Reshaping an antibody against a spectrin calponin-homology domain

The target was the calponin-homology domain of human spectrin beta chain, non-erythrocytic 2: AVQKKTFTKWVNSHLARVTCRVGDLYSDLRDGRNLLRLLEVLSGEILPKPTKGRMRIHCLENVDKALQFLKEQKVHLENMGSHDIVDGNHRLTLGLVWTIILRFQ

The starting binder was an antibody Fv: VH: QVQLVQSGAEVKKPGASVKVSCKASGYTFTRYIMNWMRQAPGQGLEWMGWIMILFDLKTYADKFQGRVTFTLDTSISTAYMELSRLRSDDTAVYYCARSYNTYVIYFDYWGQGTLVTVSS VL: DVVMTQSPLSLPVTLGQPASISCRSSQSVTDSSGRSFLHWYLQKPGQSPQLLIYLASKRASGVPDRFSGSGSGTDFTLKISRVEAEDVGVYYCMQDFSEPPTFGQGTKLEIK

Here is the predicted structure of the unmutated complex.
């Protein structure tokens, strides 16, 4: 709970620059769009354009784009897959955000 | 080389407090999580909690909630564990150990341990 | 809390022979993706614990390949293919699937 609140504040402090906001960290990162937006803000690079649509395959594609970018940035993603984020896994979602914080803070 | 060096052994009376230090070197202190465990004589290990150093965020195991406090001095890369209202069954070796991420918790480096003896 | 039960508690072994240590959890420590949040440590005499195996089967850096881990769900095994004198100590399994992380009671390996 304290982790979730702290991480949500951190994410939103950066997304505010692009007029985006995450309300529920576990559900609002599932489609990969906010992740891609966050990584663009944090890195200053242009990431692959998000796939439109709300189906599971579209979410998996977007999260995969984000995870692939992080691997290119030499971020260690210990046994994490895009399905973990798309399924809203609390533990893996927090772990991913923590890993992003460590890379870009 | 990663190293965690803890403060020396302590003898305390019941009702007192003890504060154990853990000084880290060989890595970026703020980018890891510090965990505390204890091991009573002849017994197994028990997790006491952790601190996410970057955010000064503490999690205490329920058993120790209200008696344990984790603090930091990041200027000297040192974590502290204070246990209050000591009882004889708090006699144990106390360890600090680091972990990297929040979703797979394993302890790759441990301090040498600090024996705390609580006796009347 | 998840209870971790090790067997045997004492394991005398002849040098060069294999050894096997069992760890059983009171509930599954394997997630829906098949990842097992189960780790093994060795505490050599007079030393602090050291990580041997993480995620049930992955060897930590510097750990010889004679150590291997296997299992899923509630049943896990640590194997040493050929015991060496430096392997003496107490072996602990630990789960971190459910908070708090919990350890087994330990298995003392000795050379007979």
């Amino acid at each position: 709970a304290v982790q979730k609140k702290t991480f949500t504040k951190w994410v939103n402090s950066h997304l505010a620059r692009v007029t985006c906001r995450v309300g529920d960290l576990y559900s609002d990162l599932r489609d990969g769009r906010n992740l891609l937006r966050l990584l663009e803000v944090l890195s200053g690079e242009i990431l692959p354009k998000p796939t439109k649509g709300r189906m599971r395959i579209h979410c998996l594609e977007n999260v995969d784009k984000a995870l692939q970018f992080l691997k290119e940035q030499k971020v260690h993603l210990e046994n994490m897959g895009s399905h973990d984020i798309v399924d809203g896994n609390h533990r893996l979602t927090l772990g991913l955000v923590w890993t992003i914080i460590l890379r870009f803070q | 080389q990663v190293q965690l060096v803890q403060s020396g052994a302590e003898v305390k009376k019941p009702g007192a407090s003890v504060k154990v230090s853990c000084k880290a070197s060989g890595y970026t202190f703020t980018r890891y999580i510090m965990n505390w465990m204890r091991q009573a004589p002849g017994q197994g290990l028990e997790w006491m909690g952790w601190i996410m150093i970057l955010f000064d965020l503490k999690t205490y195991a329920d058993k120790f909630q209200g008696r344990v406090t984790f603090t930091l001095d990041t200027s000297i890369s040192t974590a502290y564990m204070e246990l209050s209202r000591l009882r004889s069954d708090d006699t144990a070796v106390y360890y600090c150990a680091r972990s990297y991420n929040t979703y797979v918790i394993y302890f790759d480096y441990w301090g040498q341990g600090t024996l705390v003896t609580v006796s009347s | 809390d998840v209870v971790m039960t090790q067997s045997p508690l004492s394991l005398p072994v002849t040098l060069g022979q294999p050894a096997s240590i069992s760890c059983r959890s009171s509930q599954s420590v394997t997630d829906s993706s098949g990842r097992s949040f189960l780790h093994w440590y060795l505490q050599k005499p007079g030393q602090s614990p050291q990580l041997l195996i993480y995620l049930a089967s992955k060897r930590a850096s510097g750990v010889p390949d004679r150590f291997s881990g296997s299992g899923s769900g509630t049943d896990f095994t640590l194997k040493i293919s050929r015991v060496e004198a430096e392997d003496v100590g107490v072996y602990y399994c630990m789960q971190d699937f459910s908070e708090p992380p919990t350890f087994g009671q330990g298995t003392k390996l000795e050379i007979k």

All structures and outcomes here were computed, not measured. Binder residues carry H: for the heavy chain or L: for the light, and target residues have no prefix. Numbering runs sequentially along each chain.

The site was largely helical. On one side, the target's Phe7, Trp10, Trp98, Ile101 and Leu102 offered a hydrophobic surface to the heavy chain. On the other, Glu78, Asn79, His83, Asp84, Asp87 and Arg91 formed a polar patch facing the light chain. CDR-H3 reached both.

The first design, H:p.Arg31Glu + L:p.Leu55Ser, was about as likely to bind as the start, by the model. In CDR-H1, H:Arg31 had rested against Leu102 and hydrogen-bonded to its backbone, whereas glutamate only grazed it. Serine in CDR-L2 gave up the leucine's contact with Asn79. A new hydrogen bond from H:Tyr106 to Glu78 may have offset some losses. Neither substitution was kept.

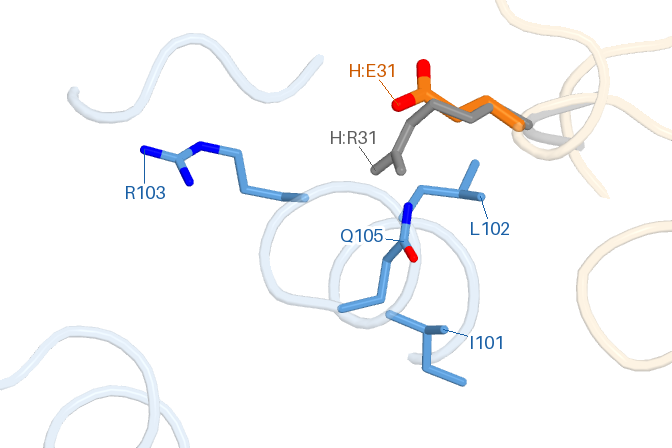
H:p.Arg31Glu, with the old side chain in gray, the new in orange, and target residues including Leu102 and Gln105 in blue. Only one of the repeated predictions is pictured each time, with dashes for its possible hydrogen bonds; some don't hold up in repeat predictions, and the text doesn't count them.

H:p.Phe55Trp + H:p.Val104Asp made binding far less likely in the model and was dropped. H:Phe55, in CDR-H2, had nestled among Thr6, Phe7, Trp10, Trp98 and Ile101, while H:Val104 in CDR-H3 only brushed Arg91. The altered antibody could not be placed reliably. Tryptophan may have been too bulky, or aspartate costly to bury, but their effects could not be separated.

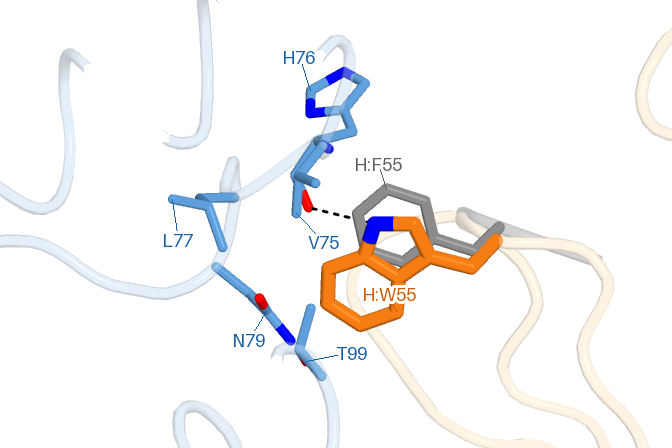
H:p.Phe55Trp, with the old binder laid onto the new pose near target residues Val75, His76 and Leu77.

With H:p.Tyr103Trp, the predicted chance of binding hardly moved, so tyrosine stayed. This CDR-H3 residue had touched Glu78, Met80, Arg91, Leu92 and Gly95. Tryptophan kept those neighbors and the bond from its own backbone to Arg91. It also reached Asn79 but lost the hydrogen bond to the Glu78 backbone, apparently an even trade.

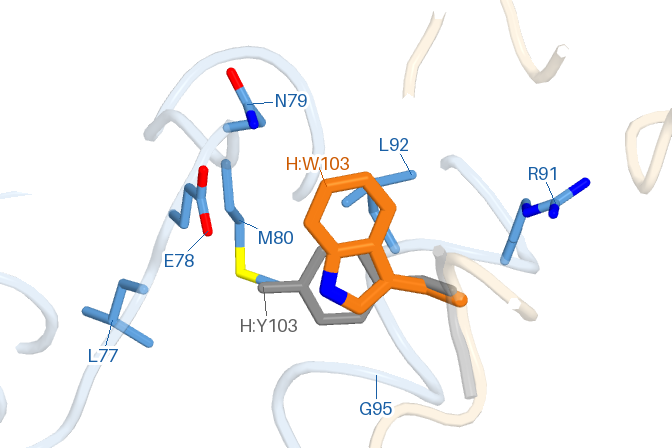
H:p.Tyr103Trp among target residues Glu78, Asn79, Met80 and Arg91.

H:p.Leu54Gln was far less likely to bind, by the model, and was discarded. The CDR-H2 leucine had lain against Trp98 and Gln105, and with glutamine no dependable binding arrangement emerged. The two side chains are similar in size, which suggests that a polar amide was poorly suited to the edge of the hydrophobic surface.

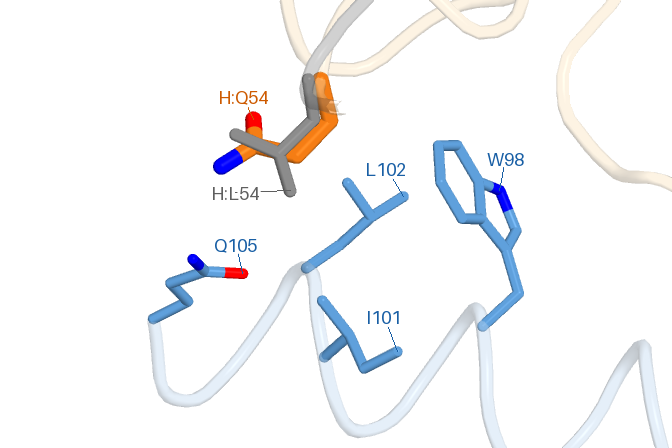
H:p.Leu54Gln beside target residues Trp98, Ile101, Leu102 and Gln105.

The model found H:p.Tyr103Ala slightly more likely to bind, making it the best design so far. Alanine shed the ring's contacts but retained the bond from its backbone to Arg91. Nearby, H:Asn101 gained a hydrogen bond to the Gly95 backbone and replaced H:Thr102 against Trp98. Removing the ring may have let the loop settle differently.

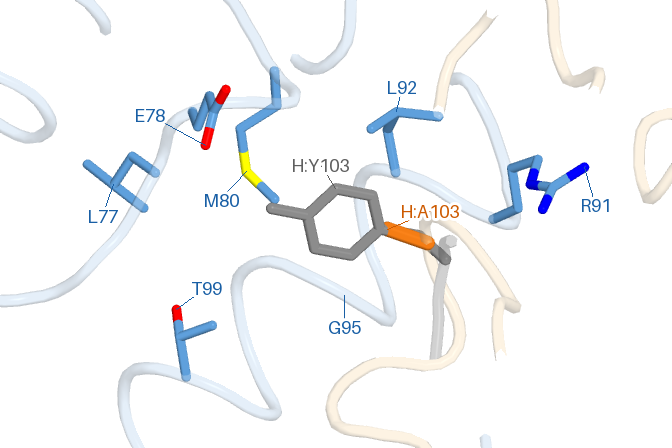
H:p.Tyr103Ala with target residues Glu78, Met80, Arg91 and Gly95.

Adding H:p.Thr102Val + L:p.Ser33Arg raised the modelled likelihood of binding slightly, and both were carried forward. Valine exchanged threonine's hydrogen bond to Gln3 for nonpolar contact with Leu94. In CDR-L1, arginine stayed against His83 as serine had, and formed salt bridges with Asp84 and Asp87, though it also approached the positive Arg56. Either substitution could have supplied the gain.

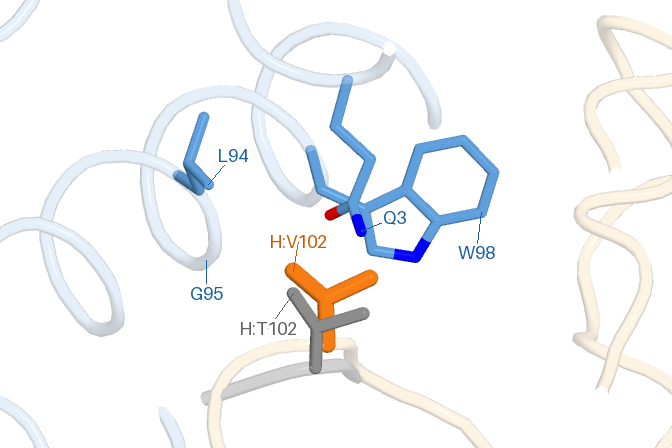
H:p.Thr102Val near target residues Gln3, Leu94, Gly95 and Trp98.

H:p.Ala103Glu left predicted binding level with the best design so far and was not kept. Glutamate added a hydrogen bond to Asn79 and contact with Leu92 and Gly95, while L:Arg33 lost its bridge to Asp87. The backbone bond to Arg91 survived with every residue tried here, so it may have mattered more than side-chain packing.

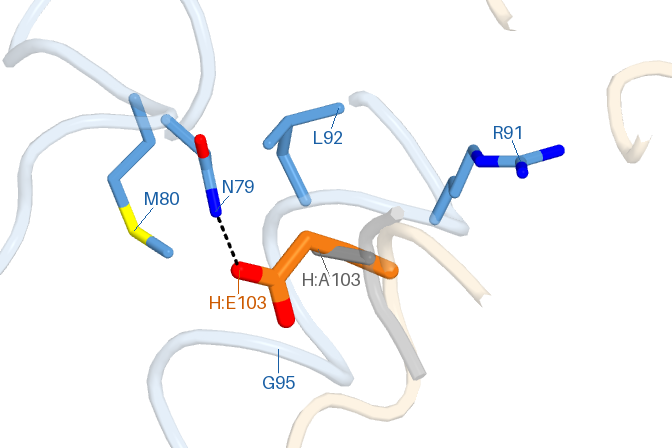
H:p.Ala103Glu beside target residues Asn79, Arg91, Leu92 and Gly95.

L:p.Phe37Tyr was more likely to bind, by the model, and became the best design so far. The CDR-L1 ring still leaned on Arg91, and its new hydroxyl hydrogen-bonded to Asn79. Gaining a polar partner without sacrificing the ring plausibly explained the improvement, even though the bridge from L:Arg33 to Asp87 was lost.

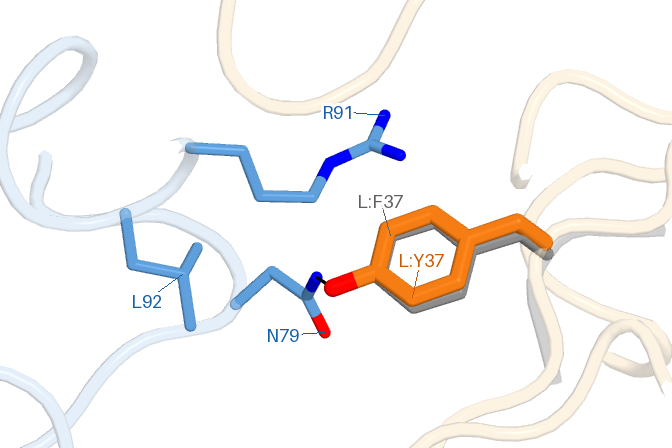
L:p.Phe37Tyr with target residues Asn79, Arg91 and Leu92.

L:p.Val29Leu made no real difference to the computed chance of binding and was left behind. Neither side chain at this CDR-L1 position held a lasting contact with the target, and the shifts elsewhere seemed to have little net effect.

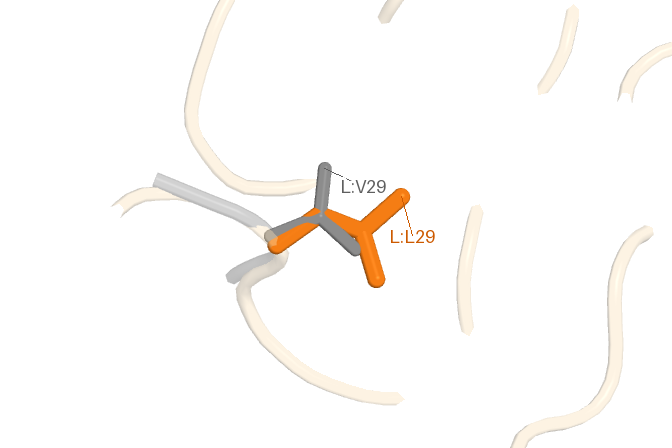
L:p.Val29Leu, with no target residue close enough to draw.

The pair H:p.Lys58Ala + L:p.Val29Leu was no more or less likely to bind, by the model, and was set aside. Like the light-chain position, H:Lys58 in CDR-H2 did not engage the target, and neither did its replacement. Its positive charge appeared dispensable.

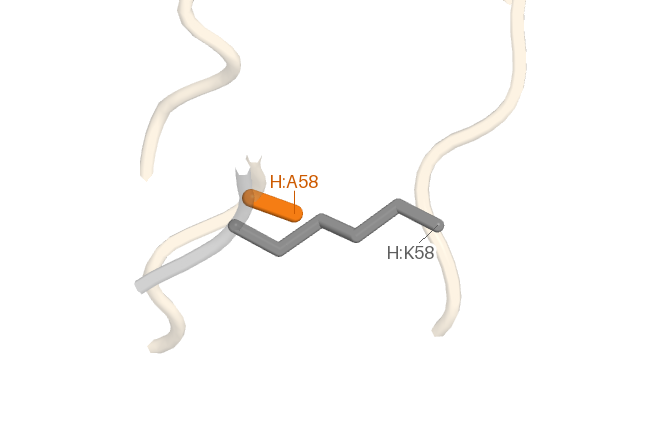
H:p.Lys58Ala, with no target residue within drawing distance.

After L:p.Phe97Ser, the modelled prospect of binding was much the same, and phenylalanine remained. This CDR-L3 residue had bonded to Arg91 through its backbone, while serine made only glancing contact. Other partners of Arg91, such as L:Asp96, may have been enough to hold it.

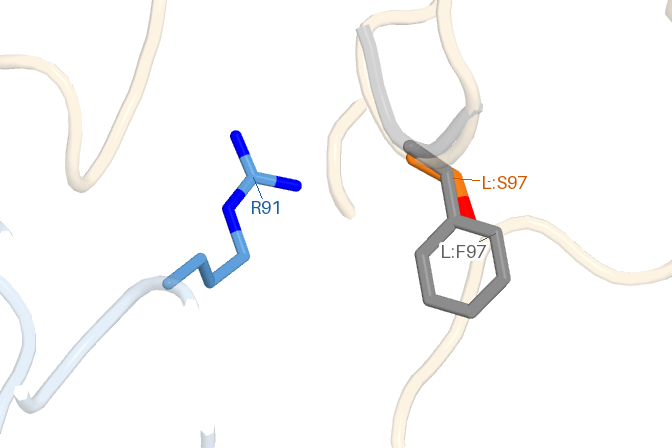
L:p.Phe97Ser next to target residue Arg91.

L:p.Arg35Ile + L:p.Leu55Ser gave a design far less likely to bind in the model, and it was rejected. Isoleucine in CDR-L1 preserved arginine's contact with Asn79 but could not replace its salt bridge to Asp84. Serine loosened the leucine's hold on Asn79. Because L:p.Leu55Ser had been tolerated in the first design, the lost salt bridge was the likelier cause, although neither substitution was tested alone.

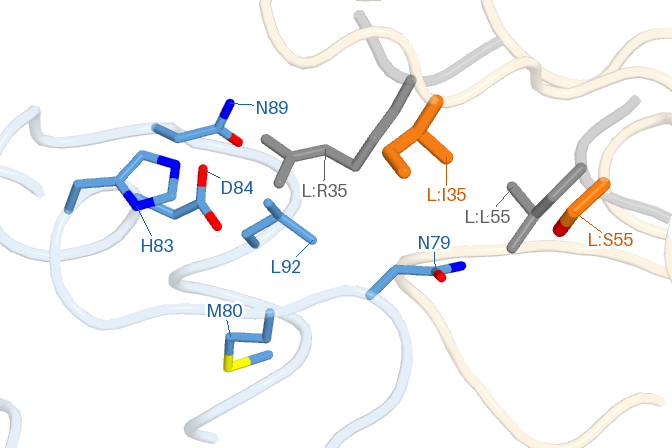
L:p.Arg35Ile + L:p.Leu55Ser near target residues Asn79, His83 and Asp84.

By the model, H:p.Phe55His + L:p.Tyr54Lys was less likely to bind, so neither was retained. Histidine, smaller and more polar than phenylalanine, still met Thr6, Trp98 and Ile101 but lost Phe7. In the light-chain framework, lysine formed a salt bridge with Glu78, which tyrosine had only skimmed. The new charge pair may have failed to repay poorer hydrophobic packing, though the lysine could itself have contributed to the decline.

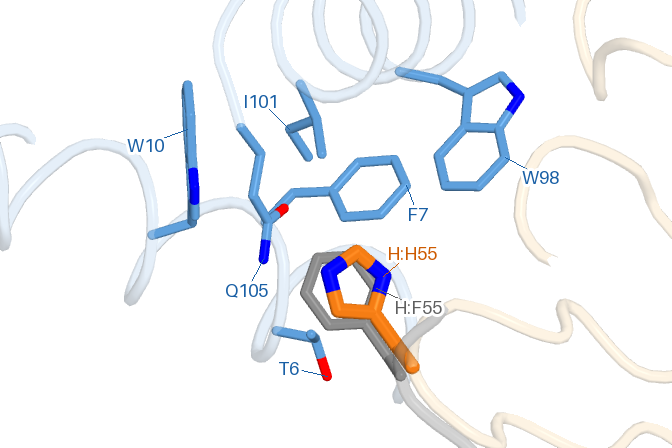
H:p.Phe55His among target residues Thr6, Phe7, Trp10, Trp98 and Ile101.

H:p.Leu57Val + H:p.Tyr100Glu made binding more likely in the model, and both were kept. In CDR-H2, leucine had touched Val2, Gln3 and Thr6, whereas valine reached only Val2. In CDR-H3, glutamate lost tyrosine's contact with Leu102 but kept the bond from its backbone to Trp98. These local losses did not explain the gain. H:Val102 now lay against Phe7 and Trp98, so a better fit of the loop was one possibility.

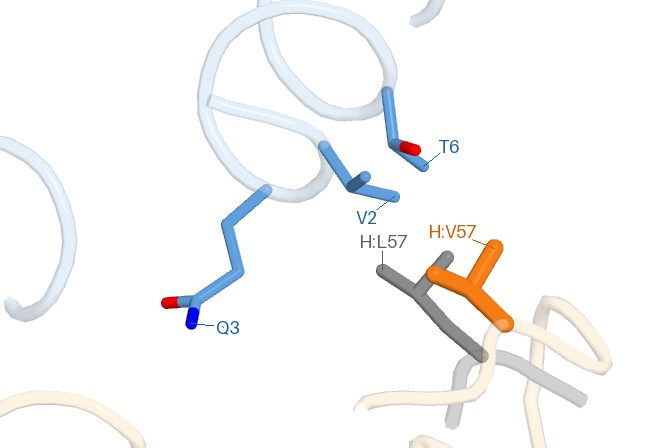
H:p.Leu57Val beside target residues Val2, Gln3 and Thr6.

That design was the best overall and, by the model, far more likely to bind than the start. It carried H:p.Leu57Val + H:p.Tyr100Glu + H:p.Thr102Val + H:p.Tyr103Ala + L:p.Ser33Arg + L:p.Phe37Tyr.

Its sequence was: VH: QVQLVQSGAEVKKPGASVKVSCKASGYTFTRYIMNWMRQAPGQGLEWMGWIMILFDVKTYADKFQGRVTFTLDTSISTAYMELSRLRSDDTAVYYCARSENVAVIYFDYWGQGTLVTVSS VL: DVVMTQSPLSLPVTLGQPASISCRSSQSVTDSRGRSYLHWYLQKPGQSPQLLIYLASKRASGVPDRFSGSGSGTDFTLKISRVEAEDVGVYYCMQDFSEPPTFGQGTKLEIK

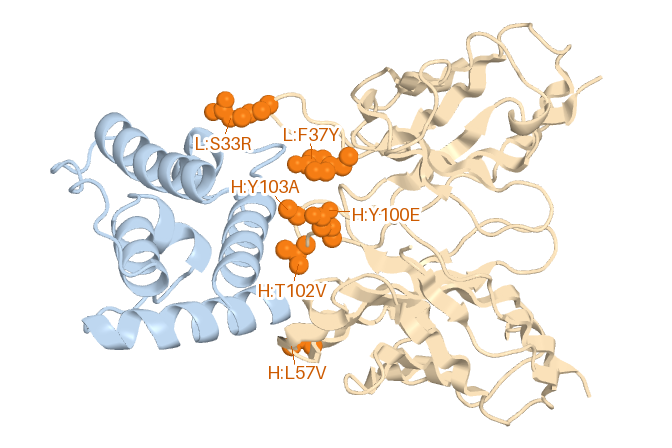
The whole final complex, with the target pale blue, the binder pale orange and side chains that differ from the start as orange spheres.

Against the target's Phe7 and Trp98 surface and its rim, the predictions favored nonpolar side chains: H:Met52, H:Leu54, H:Phe55 and H:Val102, with the clearest evidence for the leucine. CDR-H3 did not need large rings at H:100 or H:103, where backbone hydrogen bonds held Trp98 and Arg91, and glutamate and alanine respectively sufficed.

At the polar patch, the predictions favored positive side chains at L:33 and L:35 facing Asp84 and its surroundings, and a tyrosine at L:37 against Arg91, alongside the unchanged salt bridge from L:Asp96. They argued against a polar residue at H:54 and, less certainly because those substitutions came in pairs, against replacing H:Phe55, putting an acid at H:104 or removing the charge of L:Arg35.